A tryptophan on a β-strand is the landmark of this site, which also takes in a neighbouring helix bearing both glutamates and hydrophobic side chains. The target is a GNAT family acetyltransferase from the Pseudomonas syringae group, and its partner is a 64-residue minibinder.

Target sequence: MLYRFQGRRQHVADFWMGVADGHHRQDIGDELLKELSATACRWMNVKRLELTVFVDNEPAIALYKKNGFFIEGTHRKFAYRDGEYIDAFSMAAVY

Starting binder: SSFASMTRSEIREAERALASDRAELVRSDKAYIYRFRGKDGDVFLFALDREDGTPLLVARLRLR

Every structure and binding outcome here comes from computation, not experiment. Substitutions are always in the binder, and each variant is compared with the baseline, the best design so far.

## Variant 1

Q: Binder Ser2 touches target Pro59 and hydrogen-bonds through its backbone to Asn57, while binder Glu15 has no steady contact. What follows from changing serine 2 to phenylalanine and glutamate 15 to methionine?

A: Predicted affinity is about the same, so the baseline stays. Phe2 repeats the serine's contacts and Met15 finds no steady partner, suggesting that the added hydrophobic surface goes unused.

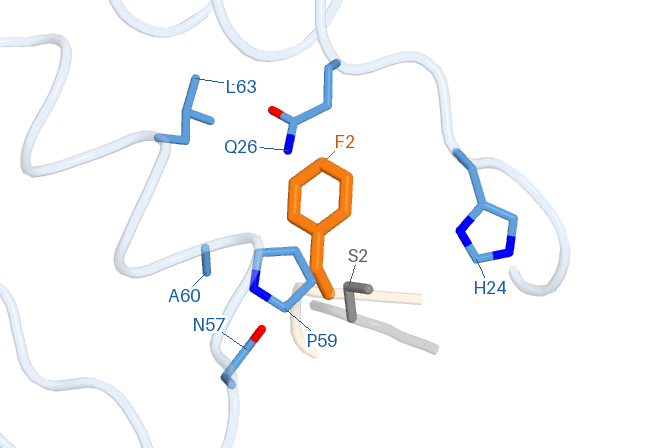
Serine 2 (gray) to phenylalanine (orange), with target residues including Asn57 and Pro59 in blue. In every panel, a dashed line is a polar contact in that particular model; the text counts only contacts that most of the models share.

## Variant 2

Q: Binder Ala4 shares a backbone hydrogen bond with target Val19, and binder Asp29 lies near the like-charged target Glu31. How do alanine 4 to arginine and aspartate 29 to lysine fare?

A: The pair outperforms the baseline in silico and is carried forward. Arg4 keeps the Val19 bond, adds a backbone bond to target Met17 and rests against Trp16, while Lys29 contacts target Glu31. Relief of charge repulsion plausibly helps, though neither substitution is tested alone.

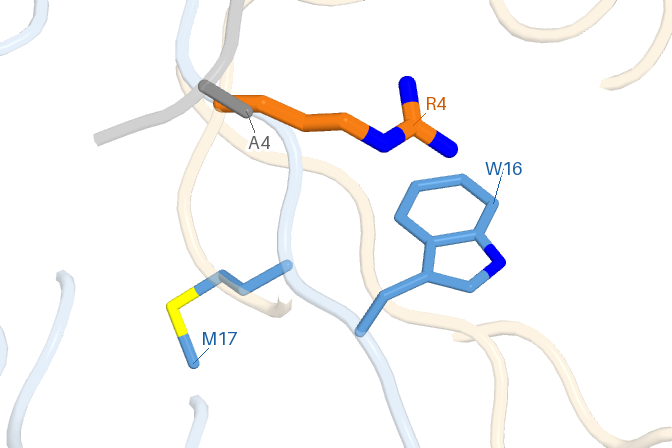
Alanine 4 to arginine, beside target Trp16 and Met17.

## Variant 3

Q: Binder Lys29 touches target Glu31, and binder Leu61 meets target Leu36, Thr39, Ala40 and Met44. What comes of lysine 29 to arginine with leucine 61 to methionine?

A: The prediction hardly moves, and neither is kept. Arg29 only grazes Glu31, while Met61 additionally reaches target Ala13 and Leu49. Leucine may already cover this hydrophobic patch adequately.

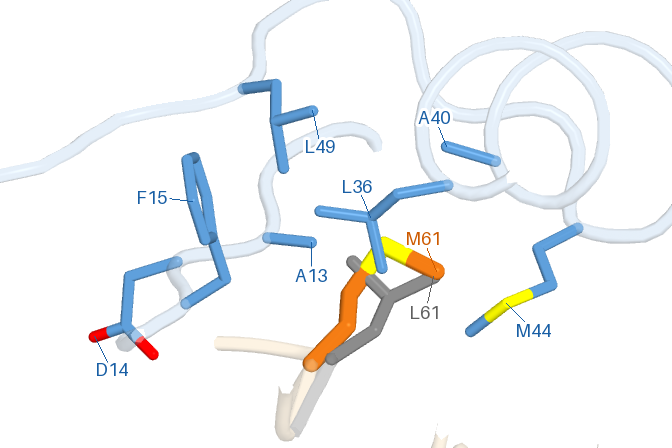
Leucine 61 to methionine, among target Ala13, Leu36, Met44 and Leu49.

## Variant 4

Q: Val43, on the binder's third strand, lies against target Met44. What does valine 43 to phenylalanine do?

A: Predicted affinity falls sharply, so valine stays. Phe43 has no steady target contact, and the binder's first two residues lose contacts with target Phe54, Met17 and Leu51. The ring may be too bulky here, shifting how the binder sits.

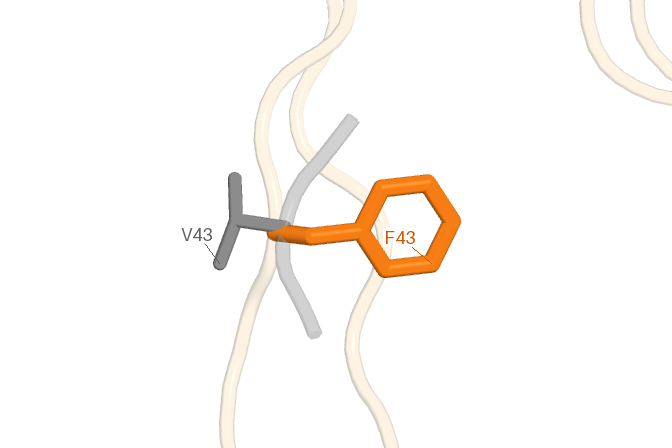
Valine 43 to phenylalanine, with the earlier binder laid onto the variant's pose.

## Variant 5

Q: Arg27, on the binder's first strand, touches target Glu31 and forms a salt bridge with Glu35. What is the effect of arginine 27 to serine?

A: This variant is predicted to bind more tightly and becomes the baseline. Ser27 gives up the salt bridge but touches both glutamates and hydrogen-bonds to Glu31, as the backbone of binder Lys29 now does. A short polar side chain probably lets this stretch settle against the target helix.

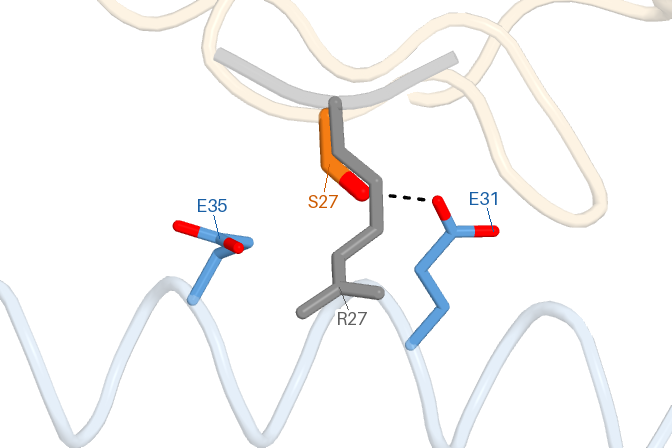
Arginine 27 to serine, beside target Glu31 and Glu35.

## Variant 6

Q: The binder's first residue, Ser1, leans on target Phe54. Does serine 1 to aspartate matter?

A: It comes out level in the prediction and is set aside. Asp1 keeps the Phe54 contact, and its charge appears to find no partner. Elsewhere, binder Arg62 loses its salt bridge to target Asp14.

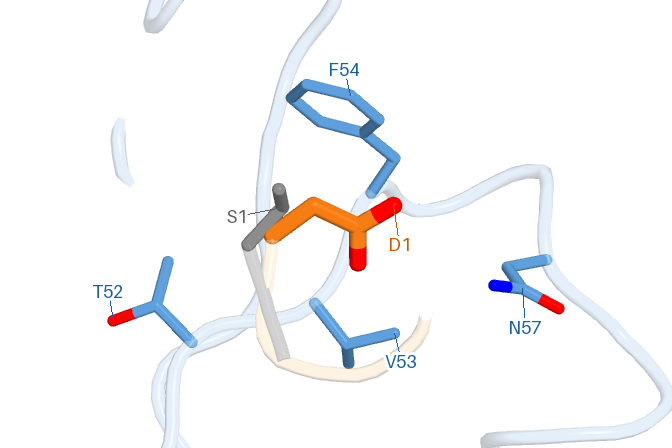
Serine 1 to aspartate, near target Thr52, Phe54 and Asn57.

## Variant 7

Q: Leu56, on the binder's fourth strand, pairs backbones with target Ala20 and touches His23. How does leucine 56 to valine compare?

A: Predicted binding is essentially unchanged, and leucine remains. Val56 preserves both contacts and adds target Ile28, while a few contacts lapse elsewhere. The backbone bond, available to either residue, may be this position's main contribution.

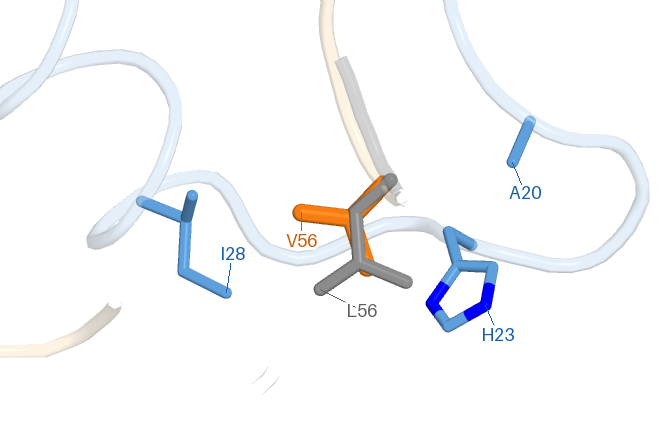
Leucine 56 to valine, with target Ala20, His23 and Ile28.

## Variant 8

Q: Met6, in the binder's opening loop, lies along target Gly18, Val19 and Ala20, with a backbone bond to Val19. What happens with methionine 6 to threonine?

A: The variant underperforms by a wide margin in silico and is dropped. It cannot be placed reliably on the target, so its contacts are unknown. A short, branched, polar side chain may be unable to cover the strand as flexible methionine does.

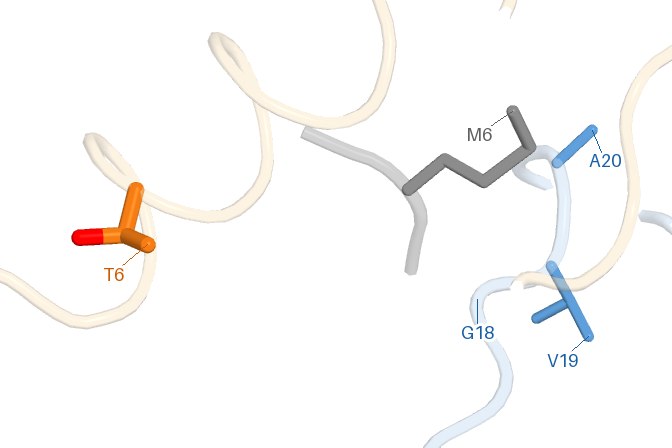
Methionine 6 to threonine, laid onto the earlier design's pose beside target Gly18, Val19 and Ala20.

## Variant 9

Q: Pro55, just before the binder's fourth strand, only brushes target Ala20. Where does proline 55 to isoleucine land?

A: It comes out ahead in the prediction and joins the baseline. Ile55 also just brushes Ala20. Binder Phe3 gains contact with target Leu63, but other contacts disappear, so the interface offers no clear explanation. Removing proline's constraint might ease the backbone into the strand.

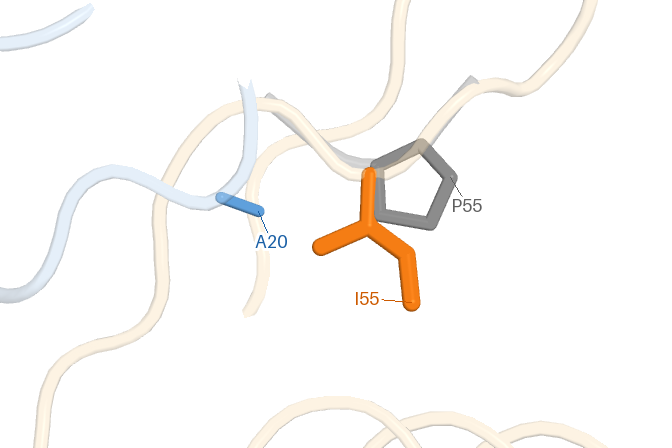
Proline 55 to isoleucine, near target Ala20.

## Variant 10

Q: Binder Arg60 pairs backbones with target Trp16 and also rests against it. What results from arginine 60 to phenylalanine?

A: The variant is predicted to bind more weakly, so arginine stays. Phe60 retains both interactions and a few others appear elsewhere, leaving the loss unexplained by contacts. Positive charge may suit the neighbourhood of target Asp14.

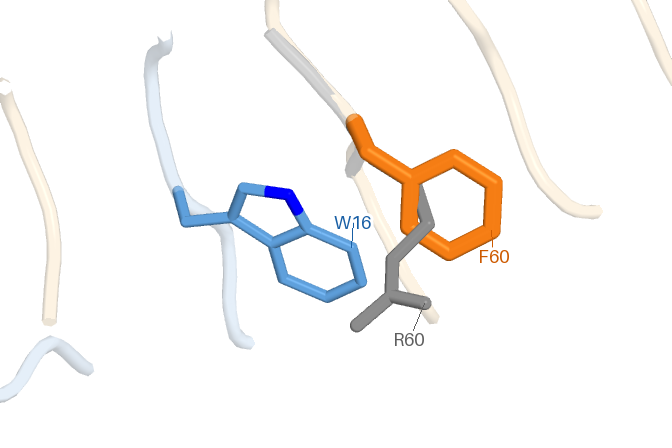
Arginine 60 to phenylalanine, beside target Trp16.

## Variant 11

Q: Ala47, on the binder's third strand, scarcely reaches target Ile28 and Leu32. How does alanine 47 to methionine perform?

A: Predicted affinity holds steady, as does the baseline. Met47 fits against target Ile28, Glu31 and Leu32, but binder Ser27 and Lys29 lose contacts with the helix glutamates. The gains and losses may cancel.

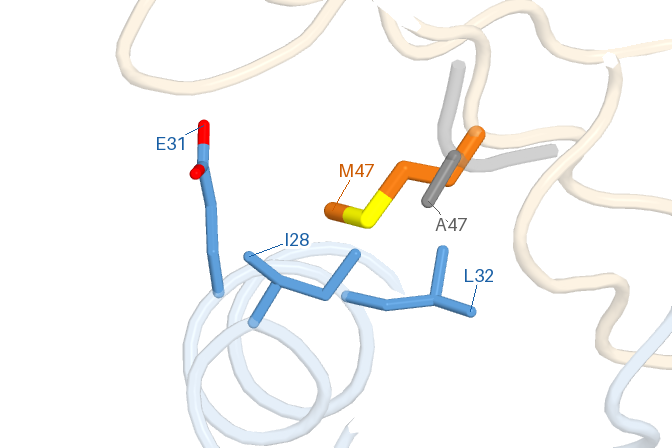
Alanine 47 to methionine, with target Ile28, Glu31 and Leu32.

## Variant 12

Q: Binder Arg64 lies along target Val12, Ala13 and Asp14, with a backbone bond to Val12 and a salt bridge to Asp14. What does arginine 64 to valine change?

A: The two designs roughly tie in silico, and arginine is retained. Val64 keeps the packing and backbone bond and adds target Arg9, although Asp14 loses its bridges to binder positions 62 and 64. These ion pairs seem to contribute little overall.

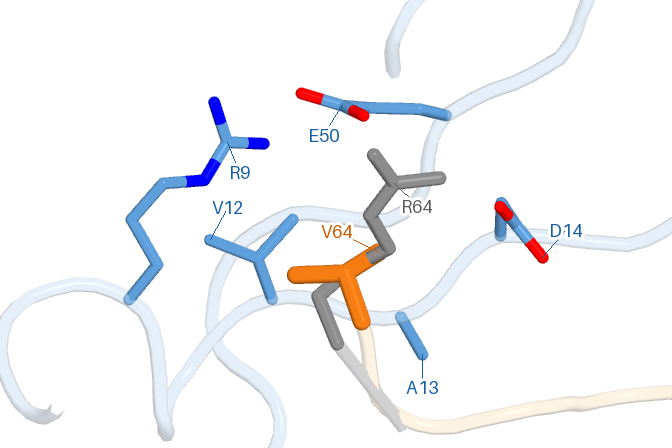
Arginine 64 to valine, near target Arg9, Val12 and Asp14.

## Variant 13

Q: Binder Val43 touches target Met44, and binder Leu57 sits among target Val19, His24, Ile28 and Leu32. What about valine 43 to isoleucine with leucine 57 to alanine?

A: There is little predicted difference, and neither is adopted. Ile43 still meets Met44, whereas Ala57 keeps only Val19. New contacts may compensate: binder Leu56 reaches target Ile28, binder Ala59 reaches target Leu32, and binder Arg60 forms a salt bridge with target Asp14.

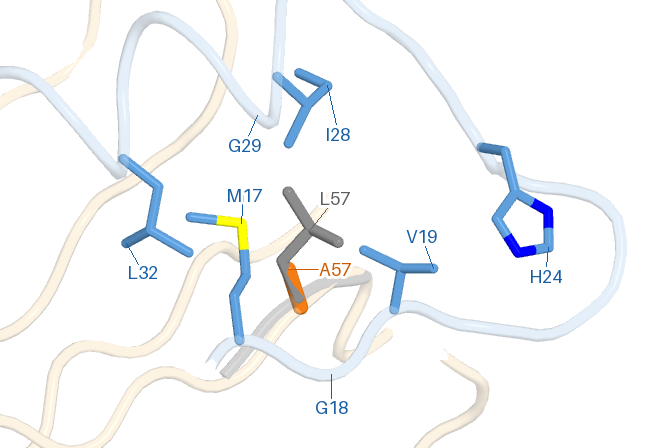
Leucine 57 to alanine, among target Val19, His24, Ile28 and Leu32.

## Variant 14

Q: Binder Leu45 contacts target Leu32, Glu35 and Leu36, while binder Leu56 pairs backbones with target Ala20. How do leucine 45 to methionine and leucine 56 to phenylalanine fare?

A: They come out far behind in the prediction and are discarded. Both positions keep their contacts, and Phe56 adds target Ile28. Binder Ser2 gains contacts, but binder Phe3, Glu10 and Ala31 lose theirs with target Leu63, Trp16 and Glu31, respectively. The binder may shift to accommodate the pair, and neither substitution can be blamed alone.

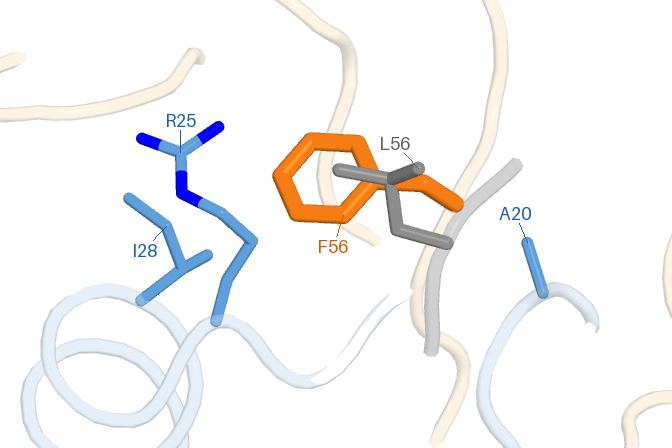
Leucine 56 to phenylalanine, near target Ala20, Arg25 and Ile28.

## Variant 15

Q: Binder Ser1 still touches target Phe54. What does serine 1 to aspartate do now that the baseline carries Ile55?

A: Again predicted affinity barely shifts, and serine stays. Asp1 adds a hydrogen bond to the Phe54 backbone and binder Ser2 gains contacts, perhaps offset by losses at binder Phe3, Ser27 and Arg62.

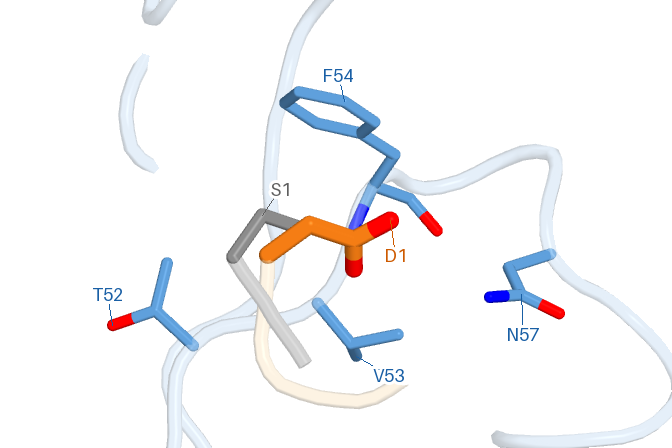
Serine 1 to aspartate, beside target Thr52, Val53 and Phe54.

## Variant 16

Q: Leu61, on the binder's fourth strand, faces target Leu36, Thr39, Ala40 and Met44. Does leucine 61 to isoleucine make a difference?

A: It performs on a par with the baseline in silico and is not kept. Ile61 touches the same residues, and binder Val43 gains target Thr39. This patch appears to accept several aliphatic shapes.

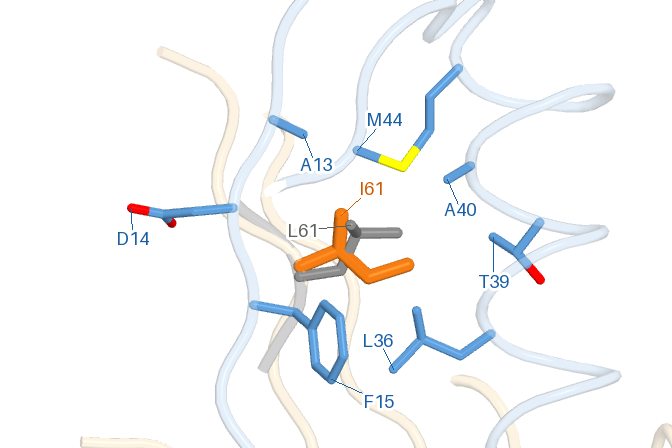
Leucine 61 to isoleucine, among target Leu36, Thr39, Ala40 and Met44.

## Variant 17

Q: Binder Arg37 skims target Trp43, and binder Leu56 bonds to the backbone of target Ala20. What follows from arginine 37 to methionine with leucine 56 to isoleucine?

A: Predicted binding is much the same, so the baseline stands. Met37 only grazes target Thr39 and Ile56 keeps the backbone bond, so the interface probably changes little.

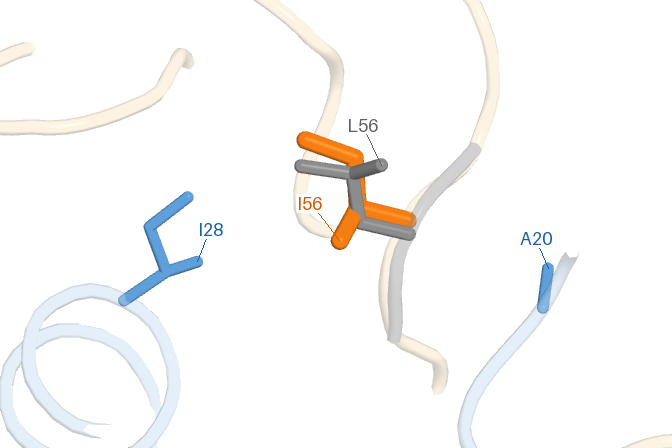
Leucine 56 to isoleucine, near target Ala20 and Ile28.

## What the target wants

The best design is variant 9, predicted to bind far more tightly than the start. It carries alanine 4 to arginine, arginine 27 to serine, aspartate 29 to lysine and proline 55 to isoleucine.

Final binder: SSFRSMTRSEIREAERALASDRAELVSSKKAYIYRFRGKDGDVFLFALDREDGTILLVARLRLR

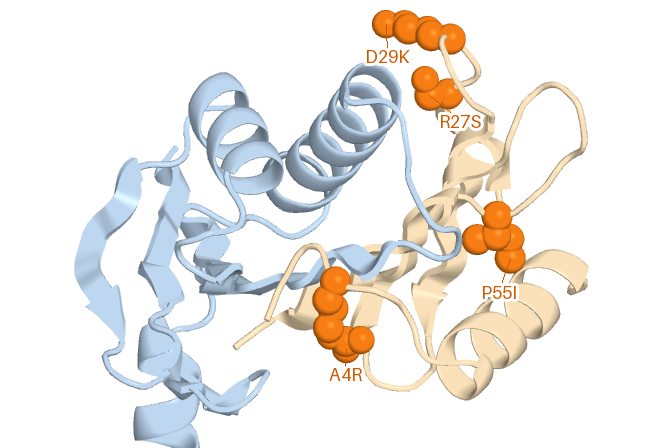
The final complex, with the target pale blue, the binder pale orange and the substituted side chains as orange spheres.

The predictions favor a binder whose fourth strand and tail, through the even positions from 56 to 64, pair backbones with the target from Ala20 to Val12. Binder Ile33, Val43, Leu45, Leu57 and Leu61 present aliphatic side chains to the target helix and Met44, while binder Phe3 and a long, flexible Met6 anchor the opening loop.

Near target Glu31, the predictions prefer a small hydrogen-bonding residue at binder position 27, and lysine over aspartate at 29, tested together with arginine at 4. They also prefer isoleucine over proline at 55 and arginine at 60. The binder substitutions to avoid are threonine at 6, phenylalanine at 43 or 60, and methionine at 45 combined with phenylalanine at 56. Extra contacts alone do not reliably raise predicted affinity.